The surface this nanobody covers is mostly helical: a patch of hydrophobic side chains, bordered by serines, short loops and charges of both signs. It belongs to an acyl carrier protein from Pseudoalteromonas.

The target sequence is MKNKQIIKELILIQNPSVDLSNEADFSSSFAELGLDSIDVMTIVLKIKRELGIDINDEQLSKLGTVSELIEFLDNK

The starting nanobody is QVQLVESGGGLVQAGGSLRLSCAASGSSSDVDLRGWYRQAPGKQRELVAVISVDPQTVYADSVEGRSTISSDNAKNTVYLQLSSLKPEDTAVYYCNASEYFYGNWKPRDSYWGQGTQVTVSS

The two are predicted to dock like this:
């Protein structure tokens, strides 16, 4: 996954208490990881800033886990 | 169940200002975020600004420093003040209310208004 490390870093900068130490954590929902709606919207905007990739509201509604987000970004 | 009605759009000269209003009727205790999105001709709908119940706010880079989102809970209304308007701000502006479902980011329900046109002439 090309974007795994940068997305992990963006998440941990946004919320340092998130635990992504195991592969299974990438399949947990954002809420299970402790990311609230403001965290996720902030991360989406940082992705636009850092990677130049827009994630619109309809696309975001289909992304429920960190691994789904990374896969979406890797296919851009 | 929530119905949203936008108002305050219109034609404005570049450098001008508008205040958009979004009144909600009905309610759900599950609404987590309220906000504004916009869709310009030929483009995908994009985030403008959101406000949480705390409140906390998030702004898209394109409007940061030129916009303020706020809420009046007594009136069940969210406002977007836009200033220093540019022709590229021309779009249909939609208000949104999203229910954050506990345990999952993917909201069960998302409510949208019909949209209000903002046109900024040069």
């Amino acid at each position: 996954m090309k974007n795994k490390q940068i997305i992990k870093e963006l998440i941990l900068i946004q919320n340092p208490s998130v635990d992504l130490s195991n592969e299974a954590d990438f399949s947990s929902s954002f809420a299970e990881l402790g990311l609230d709606s403001i965290d996720v919207m902030t991360i989406v905007l940082k992705i636009k800033r850092e990677l130049g990739i827009d994630i619109n509201d309809e696309q975001l509604s289909k992304l429920g886990t960190v691994s789904e987000l990374i896969e979406f970004l890797d296919n851009k | 169940q929530v119905q949203l009605v936008e108002s305050g759009g219109g034609l404005v000269q570049a450098g001008g200002s508008l205040r958009l209003s979004c009144a909600a009727s009905g309610s759900s205790s599950d609404v987590d975020l309220r906000g504004w999105y916009r869709q310009a001709p030929g483009k995908q709908r994009e985030l403008v600004a959101v406000i949480s119940v705390d409140p906390q706010t998030v702004y898209a880079d394109s409007v940061e420093g030129r916009s303020t989102i706020s809420s009046d809970n007594a009136k069940n209304t969210v406002y977007l003040q836009l200033s220093s308007l540019k022709p590229e701000d021309t779009a249909v502006y939609y208000c949104n209310a999203s229910e954050y479902f506990y345990g999952n980011w993917k909201p069960r329900d998302s409510y949208w208004g019909q949209g209000t046109q903002v046109t900024v002439s040069s």

Every structure and effect here comes from computational prediction, and real binding may differ. Numbering runs sequentially along each chain, not by an antibody scheme, and residues are the nanobody's unless marked as the target's. Each mutant is built on, and compared with, the best design so far, which we call the parent sequence.

We begin with D32F/N104D. Asp32 in CDR1 hydrogen-bonds to target Ser37, and Asn104 in CDR3 grazes target Ser29. The mutant is predicted to bind far more weakly, with no reliable pose. Phenylalanine cannot make that hydrogen bond, though either replacement could be responsible.

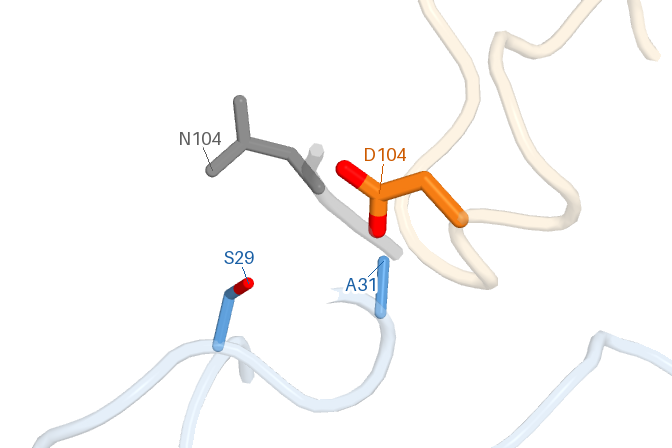
N104D, overlaid on the parent's pose near target Ser29 and Ala31, with the old side chain gray, the new one orange and the target blue. Only one of the repeated predictions is pictured each time, with dashes for its possible hydrogen bonds; the text follows the consensus of the predictions, so the two can differ.

In V50I/G103P/K106L, Val50 in CDR2 starts against target Met41, the Gly103 backbone bonds to target Ser29, and Lys106 rests on target Lys62. The modelled interface deteriorates, and the placement becomes uncertain. Proline restricts the backbone and lacks an amide hydrogen, so it may disturb CDR3.

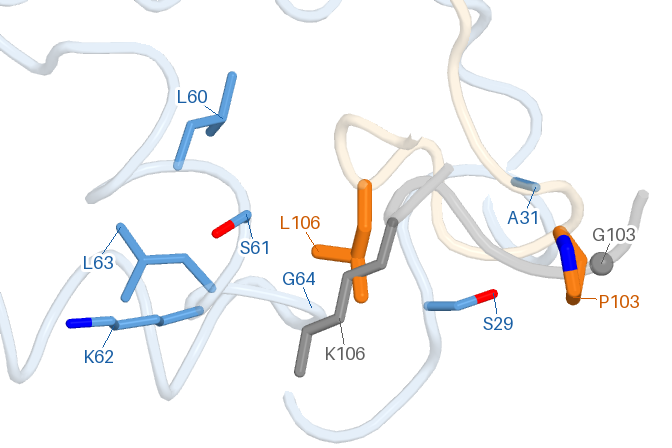
K106L and G103P, with target Ser29, Ala31 and Leu60 through Gly64.

Q56A/Y100Q alters Gln56 in CDR2, which lies against target Ile38, and Tyr100 in CDR3, which has no steady partner. We expect a weaker binder. Ala56 still reaches target Ile38 and Val58 picks up target Thr42, but the nanobody's Asp54 now approaches target Asp36, a possible source of repulsion.

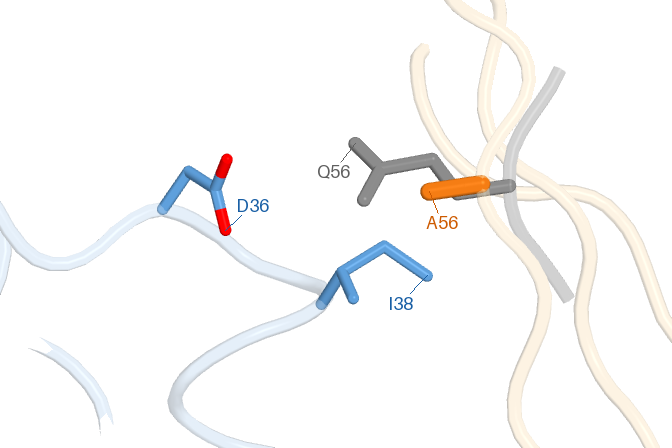
Q56A beside target Asp36 and Ile38.

D32S/S52V/G103Q involves the residues bonded to target Ser37 and Ser29, plus Ser52, a CDR2 neighbour of target Ile38. Predicted binding is much weaker. Without a dependable pose, we cannot separate the replacements.

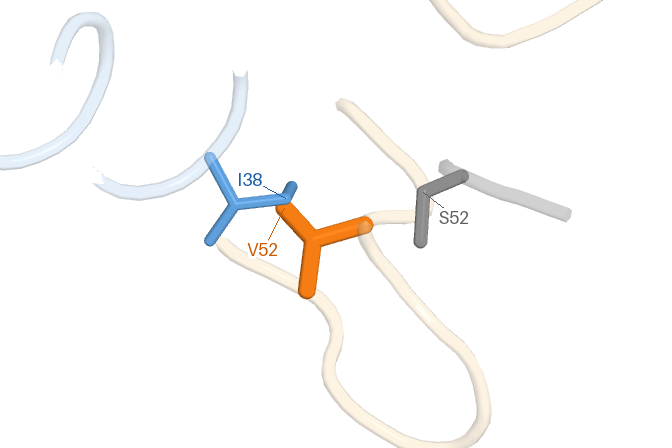
S52V, overlaid on the parent's pose near target Ile38.

Consider Q56Y/Y100R/K106Y. Gln56 meets target Ile38, Tyr100 has no lasting contact, and Lys106 meets target Lys62. The modelled interface deteriorates sharply, leaving no convincing arrangement. Aromatic rings may fit poorly where flexible side chains sat, but that is conjecture.

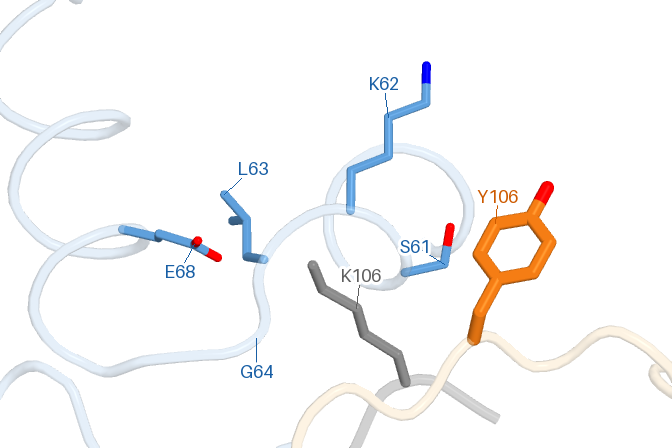
K106Y with target Ser61 through Gly64 and Glu68.

D32G/L33A/S52K changes Asp32, Leu33 and Ser52, which together cover target Ser37 and Ile38. This is expected to be a far weaker binder, and no pose is trustworthy. Trimming CDR1 while lengthening residue 52 plausibly spoils the fit around that helix.

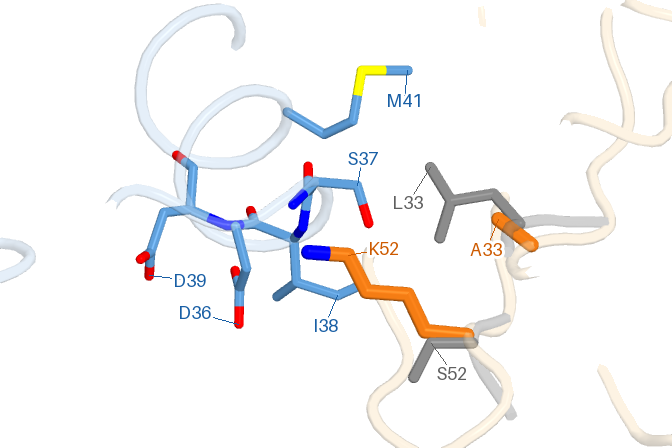
S52K and L33A, overlaid on the parent's pose near target Asp36 through Asp39 and Met41.

With Y59W/Y100F/G103P, we replace Tyr59, which brushes target Leu45, the unpartnered Tyr100, and Gly103, bonded to target Ser29. The mutant is predicted to bind more weakly and has no settled position. Proline at 103 is again a suspect, although it is never tested alone.

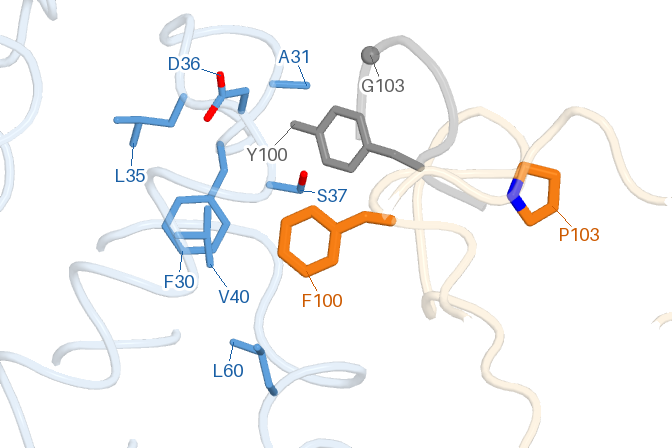
Y100F and G103P, with target residues including Phe30, Ser37 and Val40.

Q56K/S98V/P107G takes Gln56, on target Ile38, together with two CDR3 residues lacking steady contacts. The modelled interface improves, and this becomes the parent sequence. Lys56 stays on target Ile38 and adds a salt bridge to target Asp36, although the nanobody's Asp54 also draws near that charge. Gly107 bonds backbone to backbone with target Ser61, Trp105 bonds to the backbone of target Leu60, and Val98 remains unengaged. Charge pairing and a freer loop may both contribute.

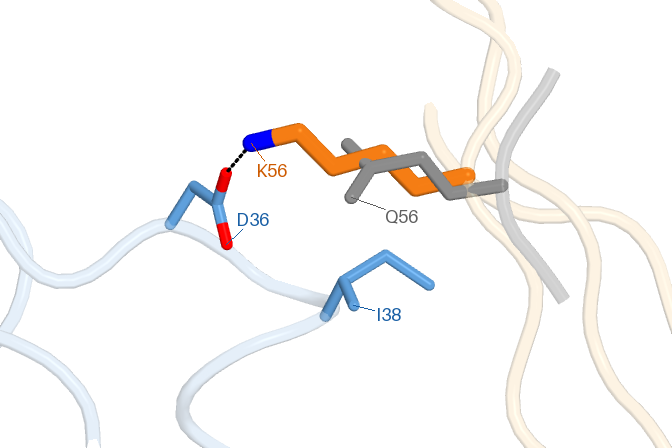
Q56K beside target Asp36 and Ile38.

D32E lengthens the acid that hydrogen-bonds to target Ser37. Binding is predicted to be weaker. Glu32 keeps the bond and adds packing against the same serine, so the contacts do not explain the loss.

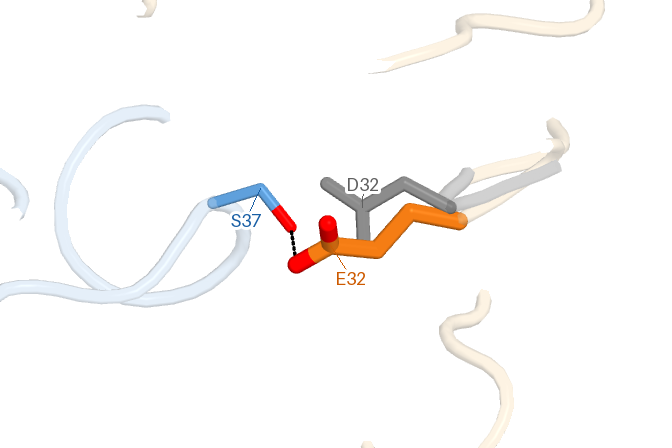
D32E beside target Ser37.

In S52D/V58A, both original CDR2 residues touch target Ile38, and Val58 also touches target Leu45. We expect a stronger binder, and carry both replacements forward. Ala58 only skims the surface, while Val50 gains contact with target Ile38. Asp52 packs there too, sitting near target Asp36 as the nanobody's Asp54 no longer does, and framework Arg45 loses its salt bridge to target Asp57. Perhaps a smaller residue 58 lets CDR2 settle, since the charges offer no clear explanation.

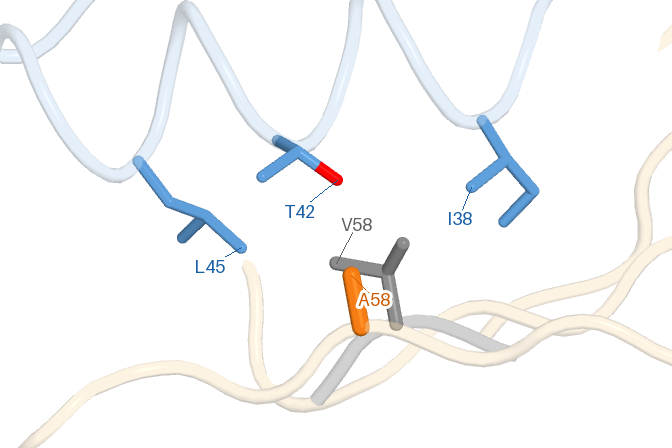
V58A with target Ile38, Thr42 and Leu45.

V50R/A58L/R108D changes Val50, on target Ile38 and Met41, the lightly touching Ala58, and Arg108, salt-bridged to target Asp57. The modelled interface deteriorates severely, with no credible pose. Putting a charge on the hydrophobic patch and turning a salt bridge into repulsion are both plausible causes.

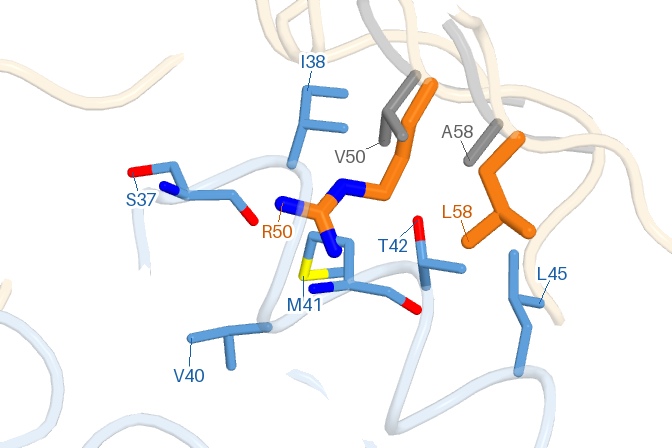
V50R and A58L, overlaid on the parent's pose near target residues including Ile38, Met41 and Leu45.

Y100L alone replaces the tyrosine that has no steady partner. Predicted binding is essentially unchanged, so the parent sequence stays. Leu100 just reaches target Ser37 while Asp32 loses its bond there, perhaps an even trade.

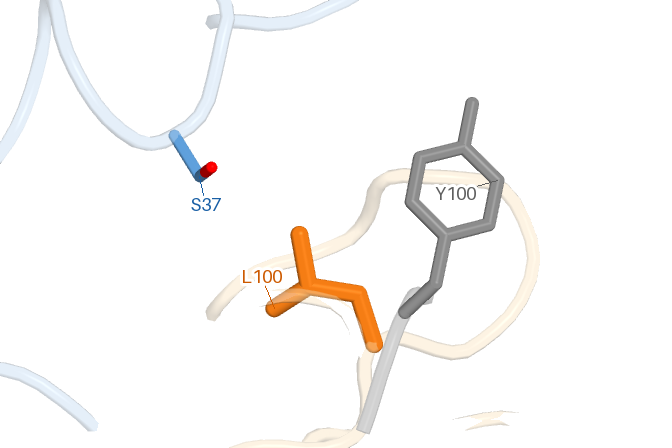
Y100L beside target Ser37.

L33W/W105I addresses two hydrophobic contacts: Leu33 on target Ser37, Ile38 and Met41, and Trp105 on target Phe30, Val40, Met41 and Leu60. The mutant is predicted to bind much more weakly. Trp33 misses target Ile38, and Ile105 loses target Phe30 and Met41, suggesting that shape matters as well as hydrophobicity.

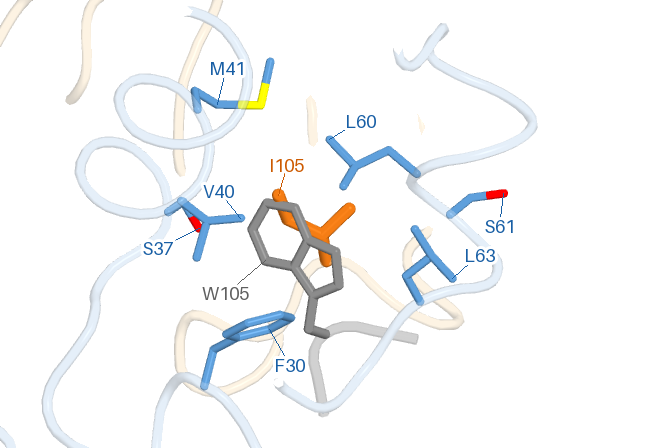
W105I with target residues including Phe30, Val40, Met41 and Leu60.

Y100L/W105F/D109R changes that same tryptophan and two CDR3 residues without steady contacts. Here the modelled interface improves, giving a new parent sequence. Phe105 lies on target Phe30, Ser37, Val40 and Leu60, and Lys106 gains target Leu63. Leu100 grazes target Ser37, and Arg109 has no partner. Since Y100L alone was neutral, the gain may come from the smaller ring or from added positive charge facing an acidic protein.

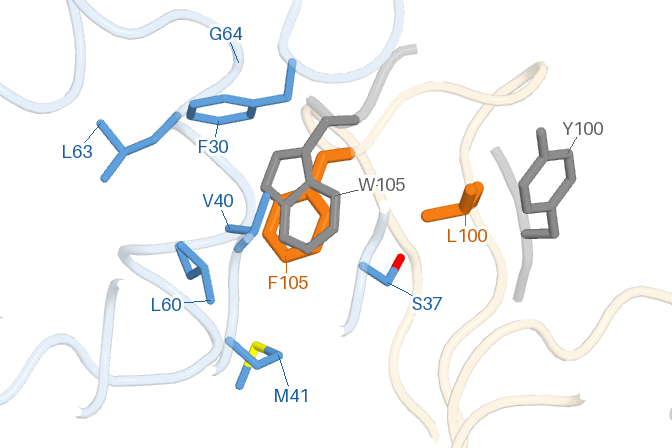
W105F and Y100L, with target residues including Phe30, Ser37, Val40 and Leu60.

L100R puts a charge where leucine lightly touches target Ser37. The result is expected to be a weaker binder. Arg100 finds no partner, and Phe101 takes over from Phe105 against that serine, which suggests an unhelpful shift of the loop.

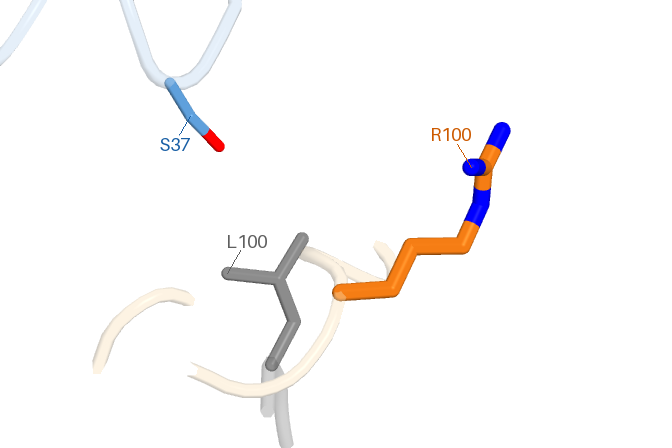
L100R near target Ser37.

Y59D/N104D makes acids of residues that only brush target Leu45 and Ser29, respectively. Predicted binding weakens. Yet Asp104 hydrogen-bonds to target Ser29 and the backbone of target Phe30 and Ala31, while Asp59 keeps its slight contact. The cost of extra negative charge may outweigh those bonds.

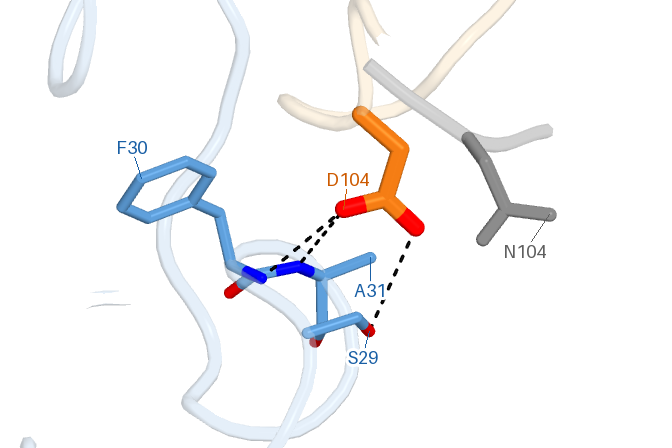
N104D with target Ser29, Phe30 and Ala31.

F101S removes a CDR3 ring with no steady target contact. This mutant is predicted to bind more tightly and becomes the parent sequence. Ser101 is also unengaged, but Leu100 now packs against target Ser37, and Asn104 bonds to target Ser29 and the backbone of target Phe30. Asp32 loses its bond to target Ser37, and Leu33 leaves target Met41. The benefit seems indirect, perhaps from letting the loop reseat.

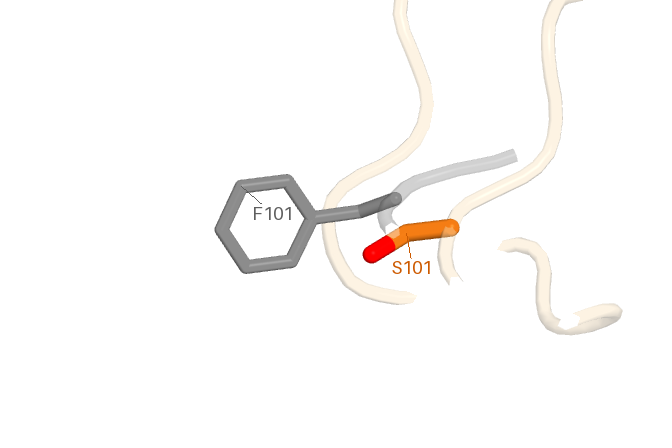
F101S, with no target residue close enough to be drawn.

In L33S/Y59L/L100M, Leu33 starts on target Ser37 and Ile38, Tyr59 skims target Leu45, and Leu100 rests on target Ser37. The modelled interface deteriorates. Ser33 loses contact, Leu59 and Met100 barely reach the target, and Asn104 gives up its hydrogen bonds. Asp32 regains its bond and Ala58 and Phe105 add packing, but apparently too little to compensate.

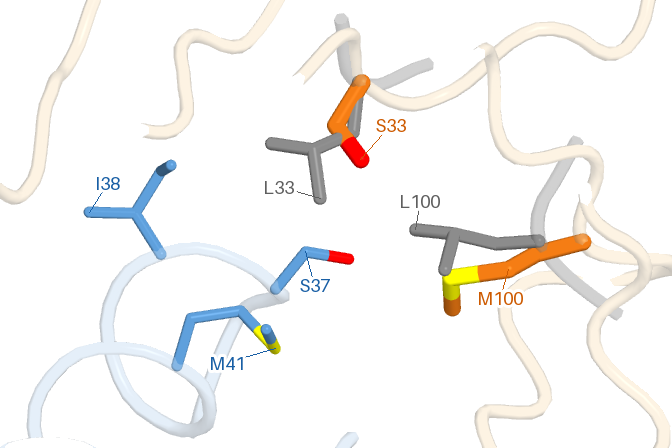
L33S and L100M, with target Ser37, Ile38 and Met41.

V50W/N104R/K106D changes Val50 on target Ile38 and Met41, Asn104 bonded along target Ser29 to Ala31, and Lys106, which runs along target Lys62 to Gly64 and pairs with target Glu68. We expect a far weaker binder, and no pose is reliable. Crowding, lost hydrogen bonds and a reversed charge could each contribute.

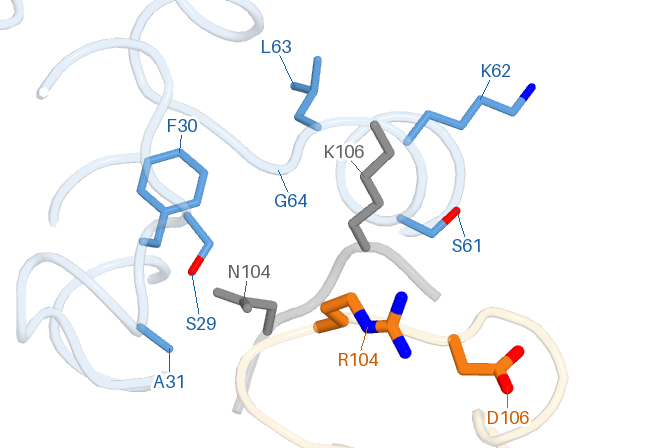
K106D and N104R, overlaid on the parent's pose near target Ser29 through Ala31 and Ser61 through Gly64.

The best design overall is therefore the one reached with F101S. It carries S52D/Q56K/V58A/S98V/Y100L/F101S/W105F/P107G/D109R and is predicted to bind far more tightly than the start, with a confidently modelled interface.

Its sequence is QVQLVESGGGLVQAGGSLRLSCAASGSSSDVDLRGWYRQAPGKQRELVAVIDVDPKTAYADSVEGRSTISSDNAKNTVYLQLSSLKPEDTAVYYCNAVELSYGNFKGRRSYWGQGTQVTVSS

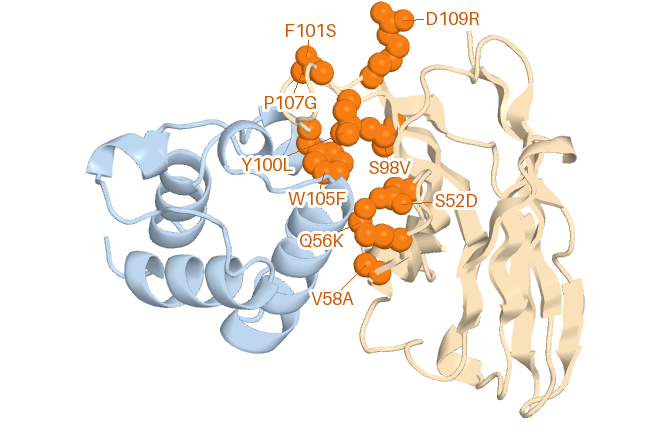
The final complex, with the target pale blue, the nanobody pale orange and the side chains that differ from the start as orange spheres.

So what does this target want? The predictions favor an aromatic ring at 105 against target Val40, Met41 and Leu60, and moderately sized aliphatic residues at 33, 47, 50 and 100 along the stretch from target Ser37 to Leu45. Around these, they favor complementary charges: Lys56 with target Asp36, Lys106 with target Glu68, and Arg108 with target Asp57 and Glu58. Framework Glu46 and Asp61 pair with target Lys48 and Arg49, and Trp112 rests on target Asp57, though none of these is varied.

The predictions also favor small residues at 58 and 101, glycine at 103 and 107, and asparagine at 104, where it can reach the target backbone. They disfavor glutamate at 32 and arginine at 100. With less certainty, because the replacements come in groups, they argue against bulk or charge at 50, shrinking Leu33 or swapping it for tryptophan, proline at 103, and acids at 106 or 108.